Mutating a minibinder against a thioredoxin family protein

The target was a thioredoxin family protein from Actinomycetota, possibly a single domain of it.

Target sequence: MEICILYFEDCPNIGLAEQRVLEVADGDPDIRIVRQRVADPDDAKAAGLHGSPTILIDGVDPFAGPDTETSWTCRVFMSADGIQGAPSTQQLREVMGL

Starting binder: NPFLKRKLEVLLAKVDAATTVDQLKAYAKEATDLHKATVASLKSTGKATPKVMRAAEDAKKEIDLAILYIANGQEFEAIKGQLRYAVKQVIKLN

This is the structural model for those sequences.
Amino acid sequence: MEICILYFEDCPNIGLAEQRVLEVADGDPDIRIVRQRVADPDDAKAAGLHGSPTILIDGVDPFAGPDTETSWTCRVFMSADGIQGAPSTQQLREVMGL
Amino acid sequence: NPFLKRKLEVLLAKVDAATTVDQLKAYAKEATDLHKATVASLKSTGKATPKVMRAAEDAKKEIDLAILYIANGQEFEAIKGQLRYAVKQVIKLN
């Protein structure tokens, strides 16, 4: 399983997103985690950026719905506790099959 | 616009020094006003290309997200981080 965290420079939520992904992965050697910076808004569509951060699990954004679009803004995640700037650890466990 | 850029840099310093949500709320209003002035300046000086206006719209969304964080009672540091980022995006327009 490869988890790619897409983000843009100065994203206020990249640290929180990475921390939560690392927490849920819990040192599992079969989970590879990478960060990929998208340097230019013109590259957002090709990178699959749906706001920052975007979490790709084996190249697929599990938080994308039918109305999800390319975005160069801070992403909002809807959790049981309300809106957040990164997925909750519960949301991450669900999409990672843990 | 160097005048708007300076005002935004002062605002950024205020955000960094903020210790209360009420301060951040006031600074989010200042950011909204300065964003409006920035858009007016871009239009009046012929700099409002589609790419620049998309960046201006994105910067406004970041301010509005900080305001939403305040309304939802998010933690102080989350509000501050979002507003700080939003102000930096408006600075880039000037």

All structures and binding changes reported here were computed predictions, not observations.

Trial 1 introduced Leu68Phe. One would expect this variant to bind the target about as tightly as the starting design, which remained the baseline. Leucine in the binder's third helix packed against target Ile83, and phenylalanine did the same, so the larger hydrophobic side chain seemed to add nothing.

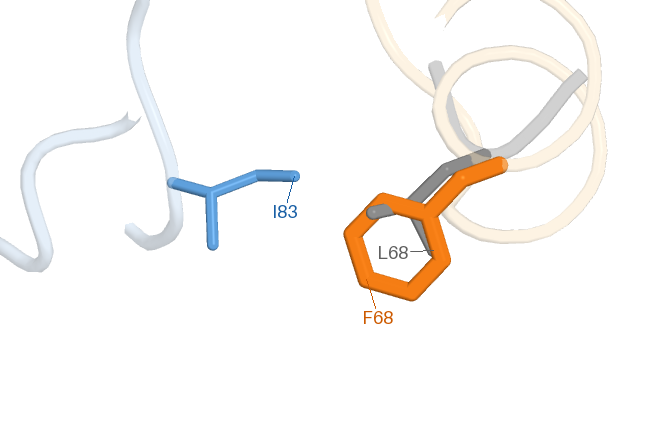
Leu68Phe beside target Ile83, with the old side chain gray, the new one orange and target residues blue. Only one of the repeated predictions is pictured each time, with dashes for its possible hydrogen bonds; only those that persist from model to model count as bonds in the text.

In trial 2, Asp58Glu, Glu62Ser and Gly81Leu together greatly weakened predicted binding and were dropped. Binder Asp58 had rested on target Thr73, while Glu62 lay against target Thr73 and Cys74 and hydrogen bonded to the Cys74 backbone. Binder Gly81 had only grazed target Pro12. The variant could not be docked reliably. Serine may have been too short for the hydrogen bond, or leucine too bulky for glycine's place.

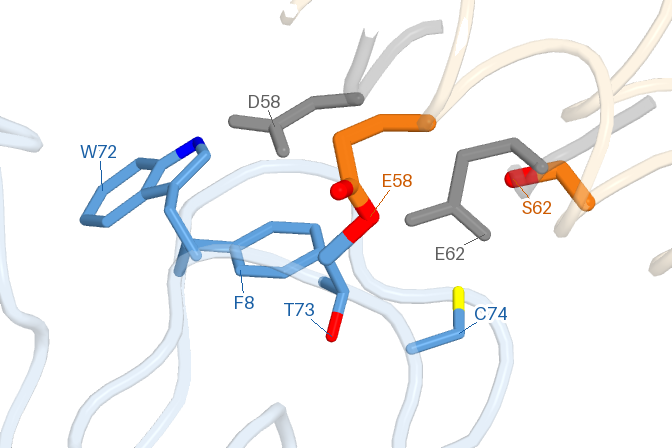
Glu62Ser and Asp58Glu with target Phe8, Trp72, Thr73 and Cys74.

Trial 3 combined Asp58Ser, Leu68Lys and Tyr85His. This variant was predicted to be a much weaker binder than the baseline, with no dependable placement, and was discarded. Tyr85, in the binder's fourth helix, had spread across target Phe8, Asp10, Pro12 and Cys74. A smaller, more polar ring might cover that patch poorly, though a charge beside target Ile83 or the shorter residue at binder position 58 could also have mattered.

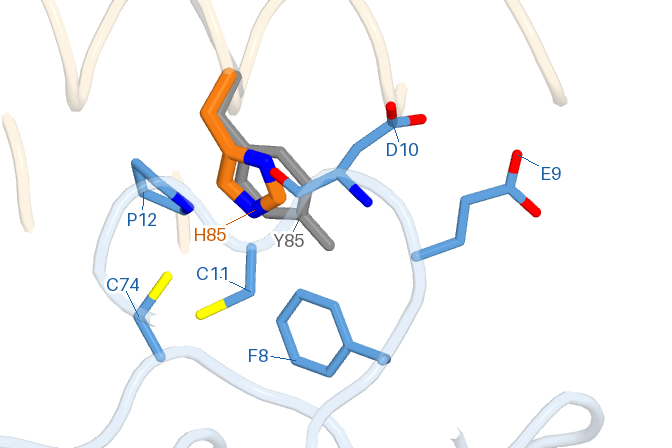
Tyr85His with target Phe8, Glu9, Asp10, Cys11, Pro12 and Cys74.

Trial 4 tested Leu65Ile, and predicted affinity went up. Leucine in the binder's third helix had packed on target Val76, whereas isoleucine reached Cys74 as well. Binder Tyr69 also gained a hydrogen bond to the backbone of target Gly85. Branching nearer the main chain apparently fitted this nonpolar surface better. The variant became the baseline.

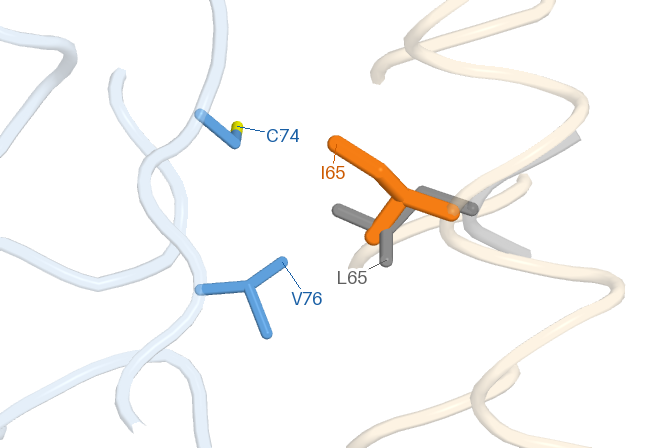
Leu65Ile with target Cys74 and Val76.

For trial 5, carrying Glu62Tyr, Leu68Ile, Gln82Thr and Tyr85Arg, binding probably deteriorated sharply, and the baseline stood. No trustworthy complex emerged. Binder Glu62, Gln82 and Tyr85 had all touched target Cys74, so its surroundings were extensively changed, with a carboxylate removed and an aromatic ring traded for a flexible cation. The loss could not be assigned to one mutation.

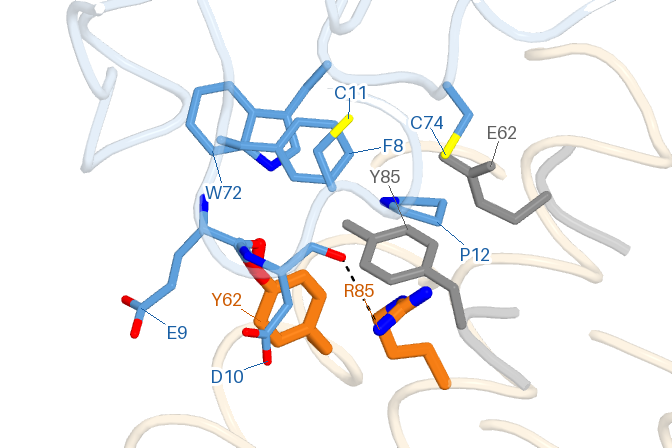
Tyr85Arg and Glu62Tyr with target Phe8, Glu9, Asp10, Cys11, Pro12, Trp72 and Cys74.

In the Leu68Gln, Tyr69Trp and Gln74Glu variant of trial 6, the modelled interaction was severely weakened, and none of the mutations was kept. The original residues had all engaged target Ile83, with binder Tyr69 hydrogen bonding to the backbone of target Gly85 and the binder's loop residue Gln74 to that of Ile83. The new pose was uncertain. Tryptophan lacks tyrosine's hydroxyl and glutamate lacks glutamine's amide donor, so either bond may have suffered.

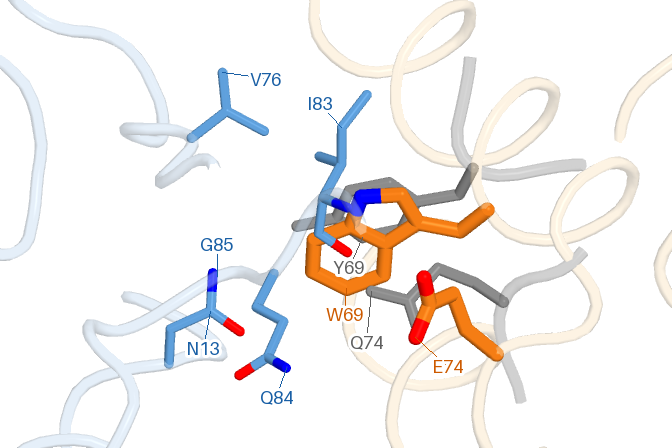
Tyr69Trp and Gln74Glu with target Asn13, Val76, Ile83, Gln84 and Gly85.

Trial 7 brought in Ala13Lys, Tyr27Leu, Asp58Asn and Gln74Asn. One would expect this variant to bind more tightly than the baseline, which it replaced. Binder positions 13 and 27, in the first and second helices, had no lasting target contact before or after. Binder Asn58 still packed on target Thr73, and binder Asn74 kept the hydrogen bond to the target Ile83 backbone. The starting design's salt bridge from binder Lys88 to target Asp10 reappeared. A more positive binder might suit this acidic target, but no mutation was isolated.

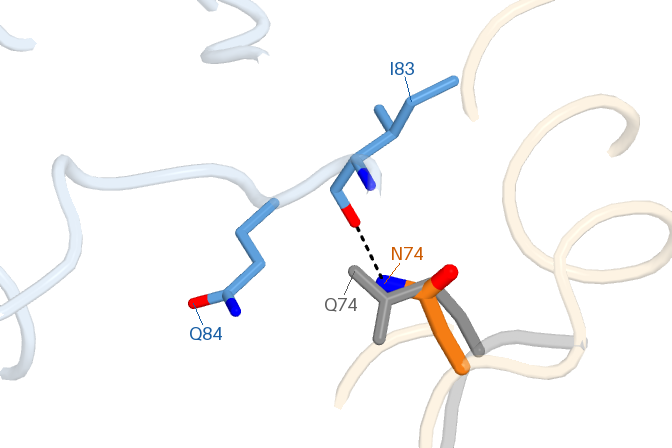
Gln74Asn with target Ile83 and Gln84.

In trial 8, Gln82Met had essentially no effect on predicted binding and was not adopted. Both side chains packed against target Cys74 from the binder's fourth helix. They are similar in length, which suggested that reach mattered more here than polarity.

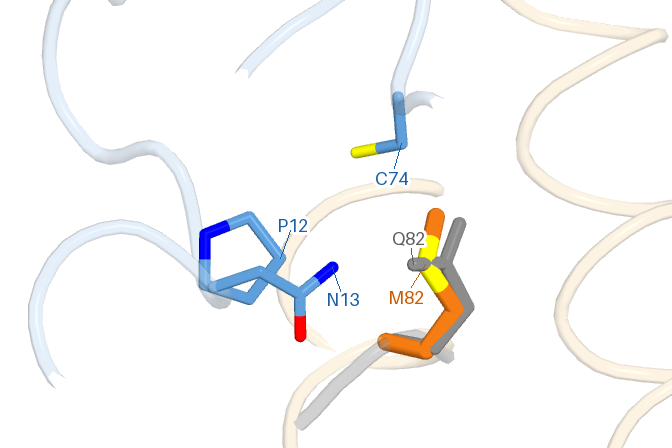
Gln82Met with target Pro12, Asn13 and Cys74.

Trial 9 combined Glu62Arg, Gln82Met, Tyr85Val and Lys88Ser. The variant was computed to be a far weaker binder, without a convincing bound position, and was set aside. Methionine had been tolerated alone, which pointed toward the other mutations. Arginine reversed the charge beside the target Cys74 backbone, valine removed the ring next to target Phe8 and Pro12, and serine could not form the salt bridge with target Asp10.

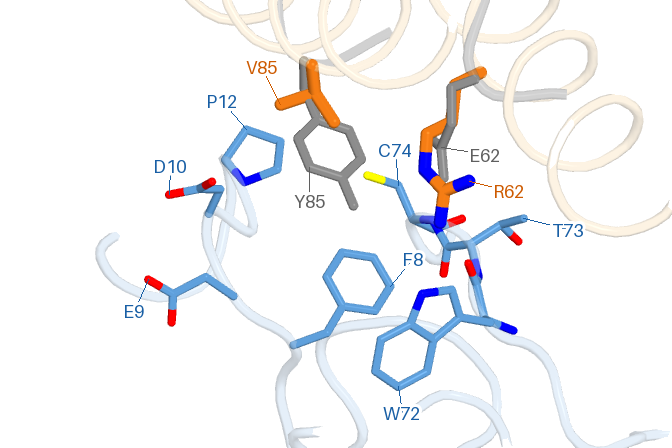
Glu62Arg and Tyr85Val with target Phe8, Glu9, Asp10, Pro12, Trp72, Thr73 and Cys74, the variant overlaid on the baseline pose.

Trial 10 tested Glu62Asp. Predicted affinity stayed flat, and glutamate was retained. The shorter aspartate stopped packing on target Cys74 but kept both the hydrogen bond to its backbone and the contact with target Thr73. Binder Asn58 also picked up target Trp72. A carboxylate of either length seemed able to serve.

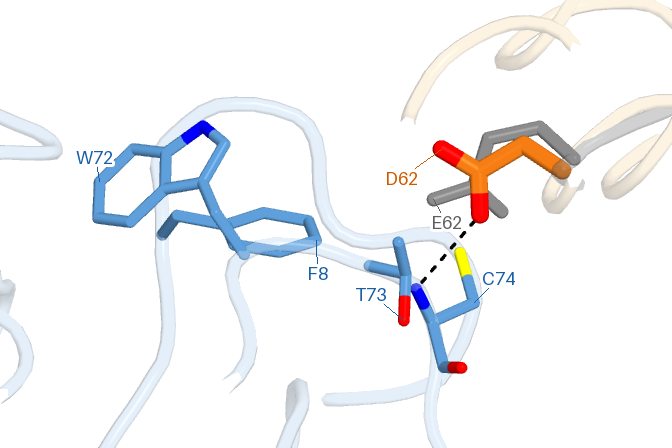
Glu62Asp with target Phe8, Trp72, Thr73 and Cys74.

With Lys61Asn, Ile65Ser and Leu68Tyr in trial 11, binding probably fell steeply, so the baseline was unchanged. The original residues had lain against target Thr73, the Cys74 and Val76 pair, and Ile83, respectively. The variant found no reliable pose. A small polar serine in place of the nonpolar binder Ile65 was a plausible cause, though untested alone.

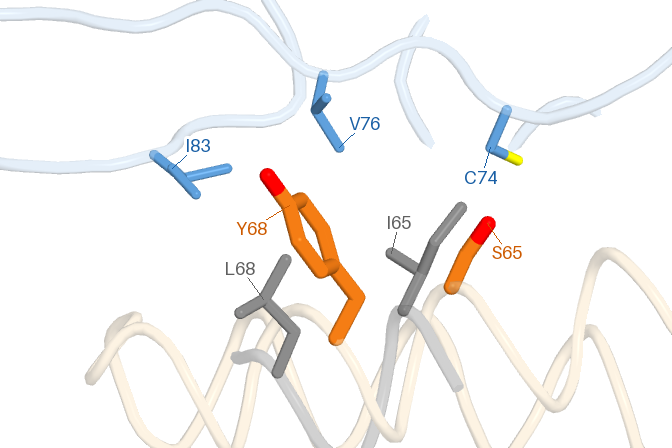
Ile65Ser and Leu68Tyr with target Cys74, Val76 and Ile83.

In the trial 12 variant, Ile65Leu, Leu68Ala, Asn74Leu and Tyr85His, the predicted interaction was much weakened, and the set was dropped. No credible complex was available to explain it. The mutations undid the gain of trial 4, shortened one side chain beside target Ile83, removed the amide bonded to that residue's backbone, and again put histidine against the target Phe8 and Pro12 patch.

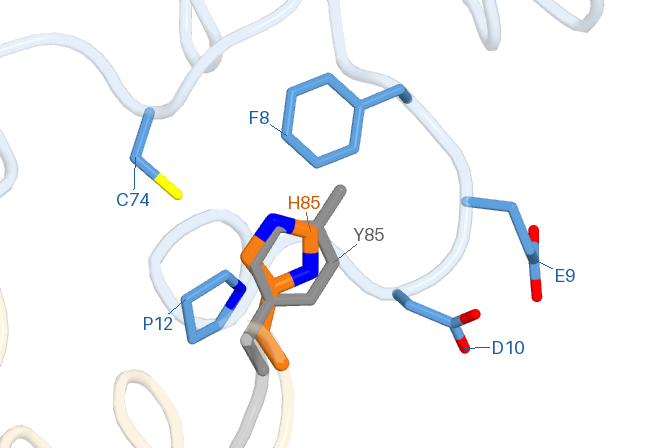
Tyr85His with target Phe8, Glu9, Asp10, Pro12 and Cys74.

Trial 13 introduced Glu62Thr. One would expect it to bind far more weakly than the baseline, and it was not kept. This mutation alone left the binder without a well-defined pose. Since aspartate had been tolerated, the likely requirement was a carboxylate accepting a hydrogen bond from the target Cys74 backbone, a role that threonine's short, neutral side chain would fill poorly.

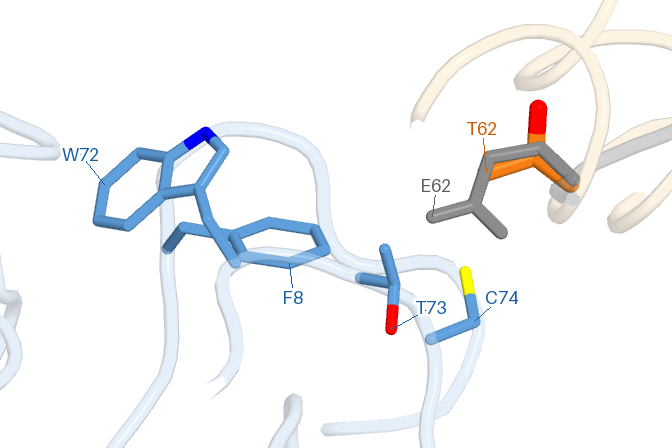
Glu62Thr with target Phe8, Trp72, Thr73 and Cys74.

In trial 14, Pro2Asn, Leu68Ala and Ile79Val together improved predicted binding and formed the new baseline. Binder positions 2 and 79, in the first and fourth helices, made no persistent target contact in either form. Alanine only brushed target Ile83, where leucine had packed, while binder Tyr69 gained contact with target Gln84. The salt bridge from binder Lys51 to target Asp42 was lost. Less bulk may have let the binder settle differently, but the contacts did not establish which mutation helped.

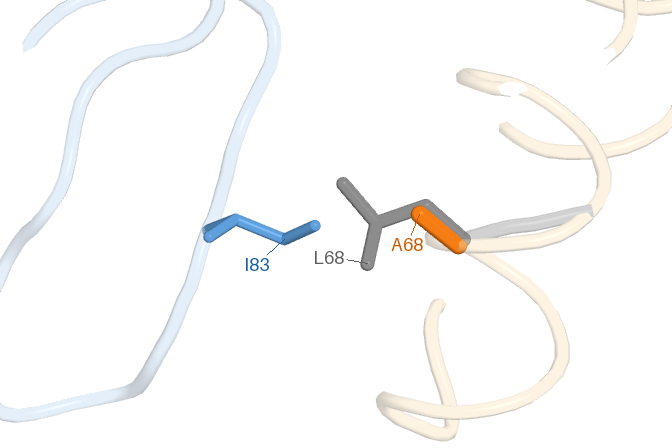
Leu68Ala beside target Ile83.

Trial 15 tested Tyr69Trp alone. It was predicted to be a much weaker binder than the baseline and was discarded. Tryptophan still packed on target Ile83 and Gln84 and lay against target Gly85, but the hydrogen bond to that glycine's backbone was gone. Extra ring surface apparently could not replace tyrosine's hydroxyl, which may also partly explain trial 6.

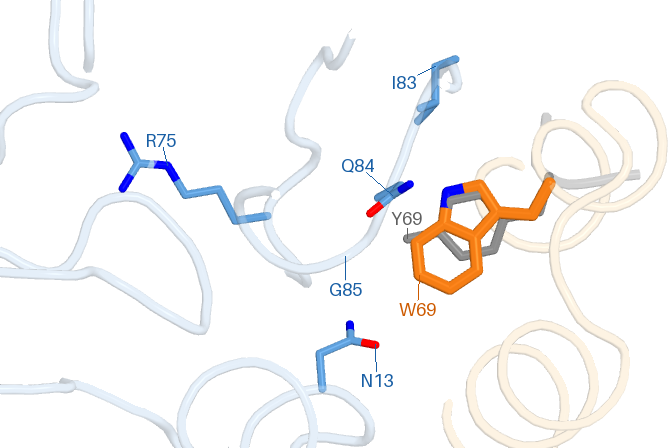
Tyr69Trp with target Asn13, Arg75, Ile83, Gln84 and Gly85.

Trial 16 combined Lys61Leu, Glu62Met, Asn72Phe and Lys88Arg. Predicted affinity went sharply down, and the baseline stood. The binder shifted on the target. Its Leu61 lost the packing and hydrogen bond that lysine had by then made with target Thr73, and its Met62 touched target Cys74 without bonding to the backbone. Binder Phe72 met target Asp81 instead of Ile83, and Arg88 did not hold the salt bridge to target Asp10. Binder Ile65 slid from target Cys74 and Val76 to Ile83 and Gln84, while binder Tyr69 left Ile83 and hydrogen bonded to target Asn13. Losing the polar anchors plausibly allowed the slip.

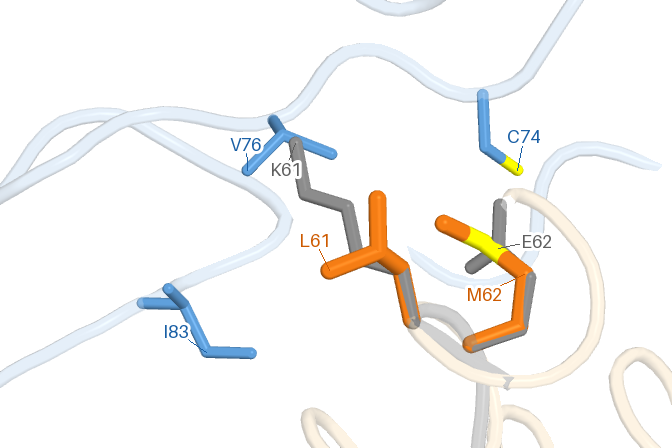
Glu62Met and Lys61Leu with target Cys74, Val76 and Ile83, the baseline binder overlaid on the variant's pose.

For Lys88Met, in trial 17, binding probably persisted unchanged, and lysine stayed. Methionine, in the binder's fourth helix, made only glancing contact with target Asp10 in place of the salt bridge. That ion pair seemed to contribute little, as is common for charges that water can also satisfy.

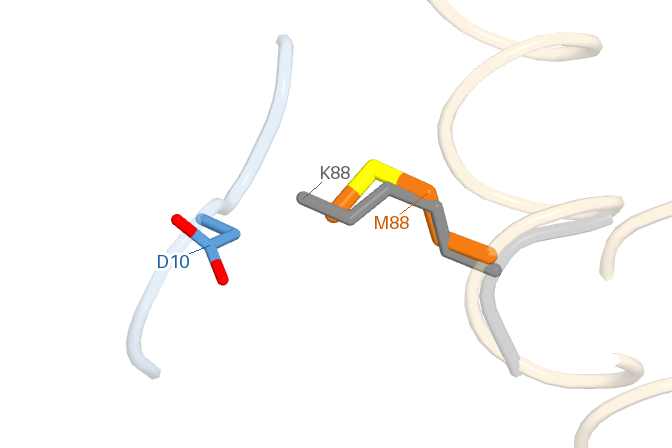
Lys88Met beside target Asp10.

In the Lys51His, Lys61Thr and Asn74Val variant of trial 18, the modelled interaction was preserved at about the same strength, and the baseline was kept. Binder His51 gave up a marginal contact with target Asp42. Binder Thr61 packed on target Thr73 without the hydrogen bond, and binder Val74 packed on target Ile83 instead of bonding to its backbone. Binder Tyr69 lost target Gln84, and the salt bridge to target Asp10 disappeared. These contacts seemed dispensable, unless the new packing offset their loss.

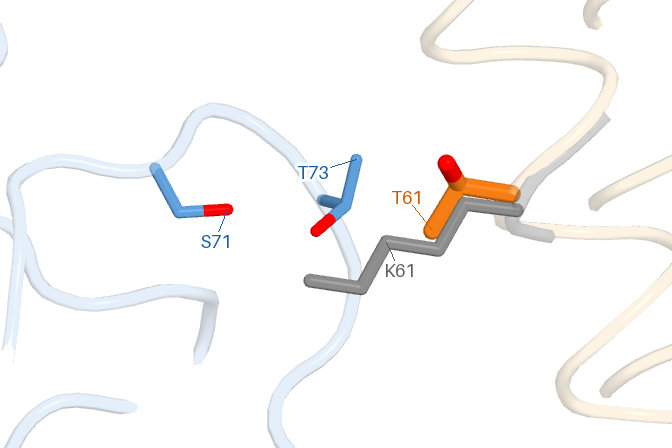
Lys61Thr with target Ser71 and Thr73.

The best design overall was that of trial 14, carrying Pro2Asn, Ala13Lys, Tyr27Leu, Asp58Asn, Leu65Ile, Leu68Ala, Gln74Asn and Ile79Val. It was predicted to bind far better than the starting design, with a confidently modelled interface.

Final binder: NNFLKRKLEVLLKKVDAATTVDQLKALAKEATDLHKATVASLKSTGKATPKVMRAAENAKKEIDIAIAYIANGNEFEAVKGQLRYAVKQVIKLN

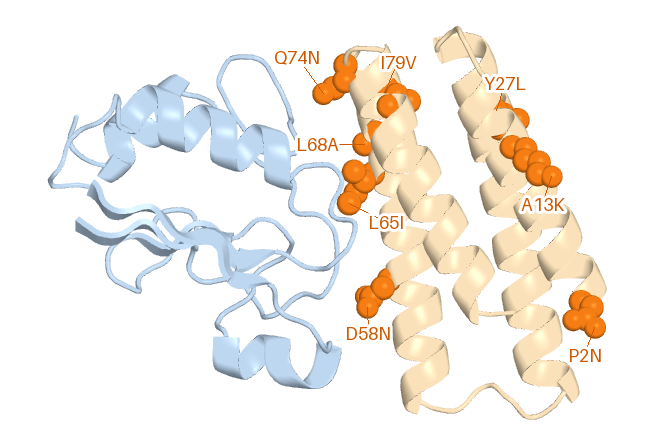
The final complex, with the target pale blue, the binder pale orange and side chains that differ from the start as orange spheres.

The predictions favored a binder whose third and fourth helices covered the target's loops. The best-supported preferences were a carboxylate at binder position 62 for the target Cys74 backbone, isoleucine at binder position 65 against target Cys74 and Val76, and tyrosine at binder position 69, packing on target Ile83 and Gln84 while bonding to the Gly85 backbone. Binder Tyr85, over target Phe8, Asp10, Pro12 and Cys74, also looked worth keeping. Every variant that replaced it fared badly, although it was never mutated alone.

Binder Asn58 and Lys61 against target Thr73, and binder Asn72 and Asn74 against target Ile83, played supporting roles. The predictions left room for alanine, leucine or phenylalanine at binder position 68, glutamine or methionine at 82, and loss of the salt bridges to target Asp10 and Asp42. They argued against removing the acid at binder position 62, exchanging binder Tyr69 for tryptophan, or replacing several of the central contact residues at once.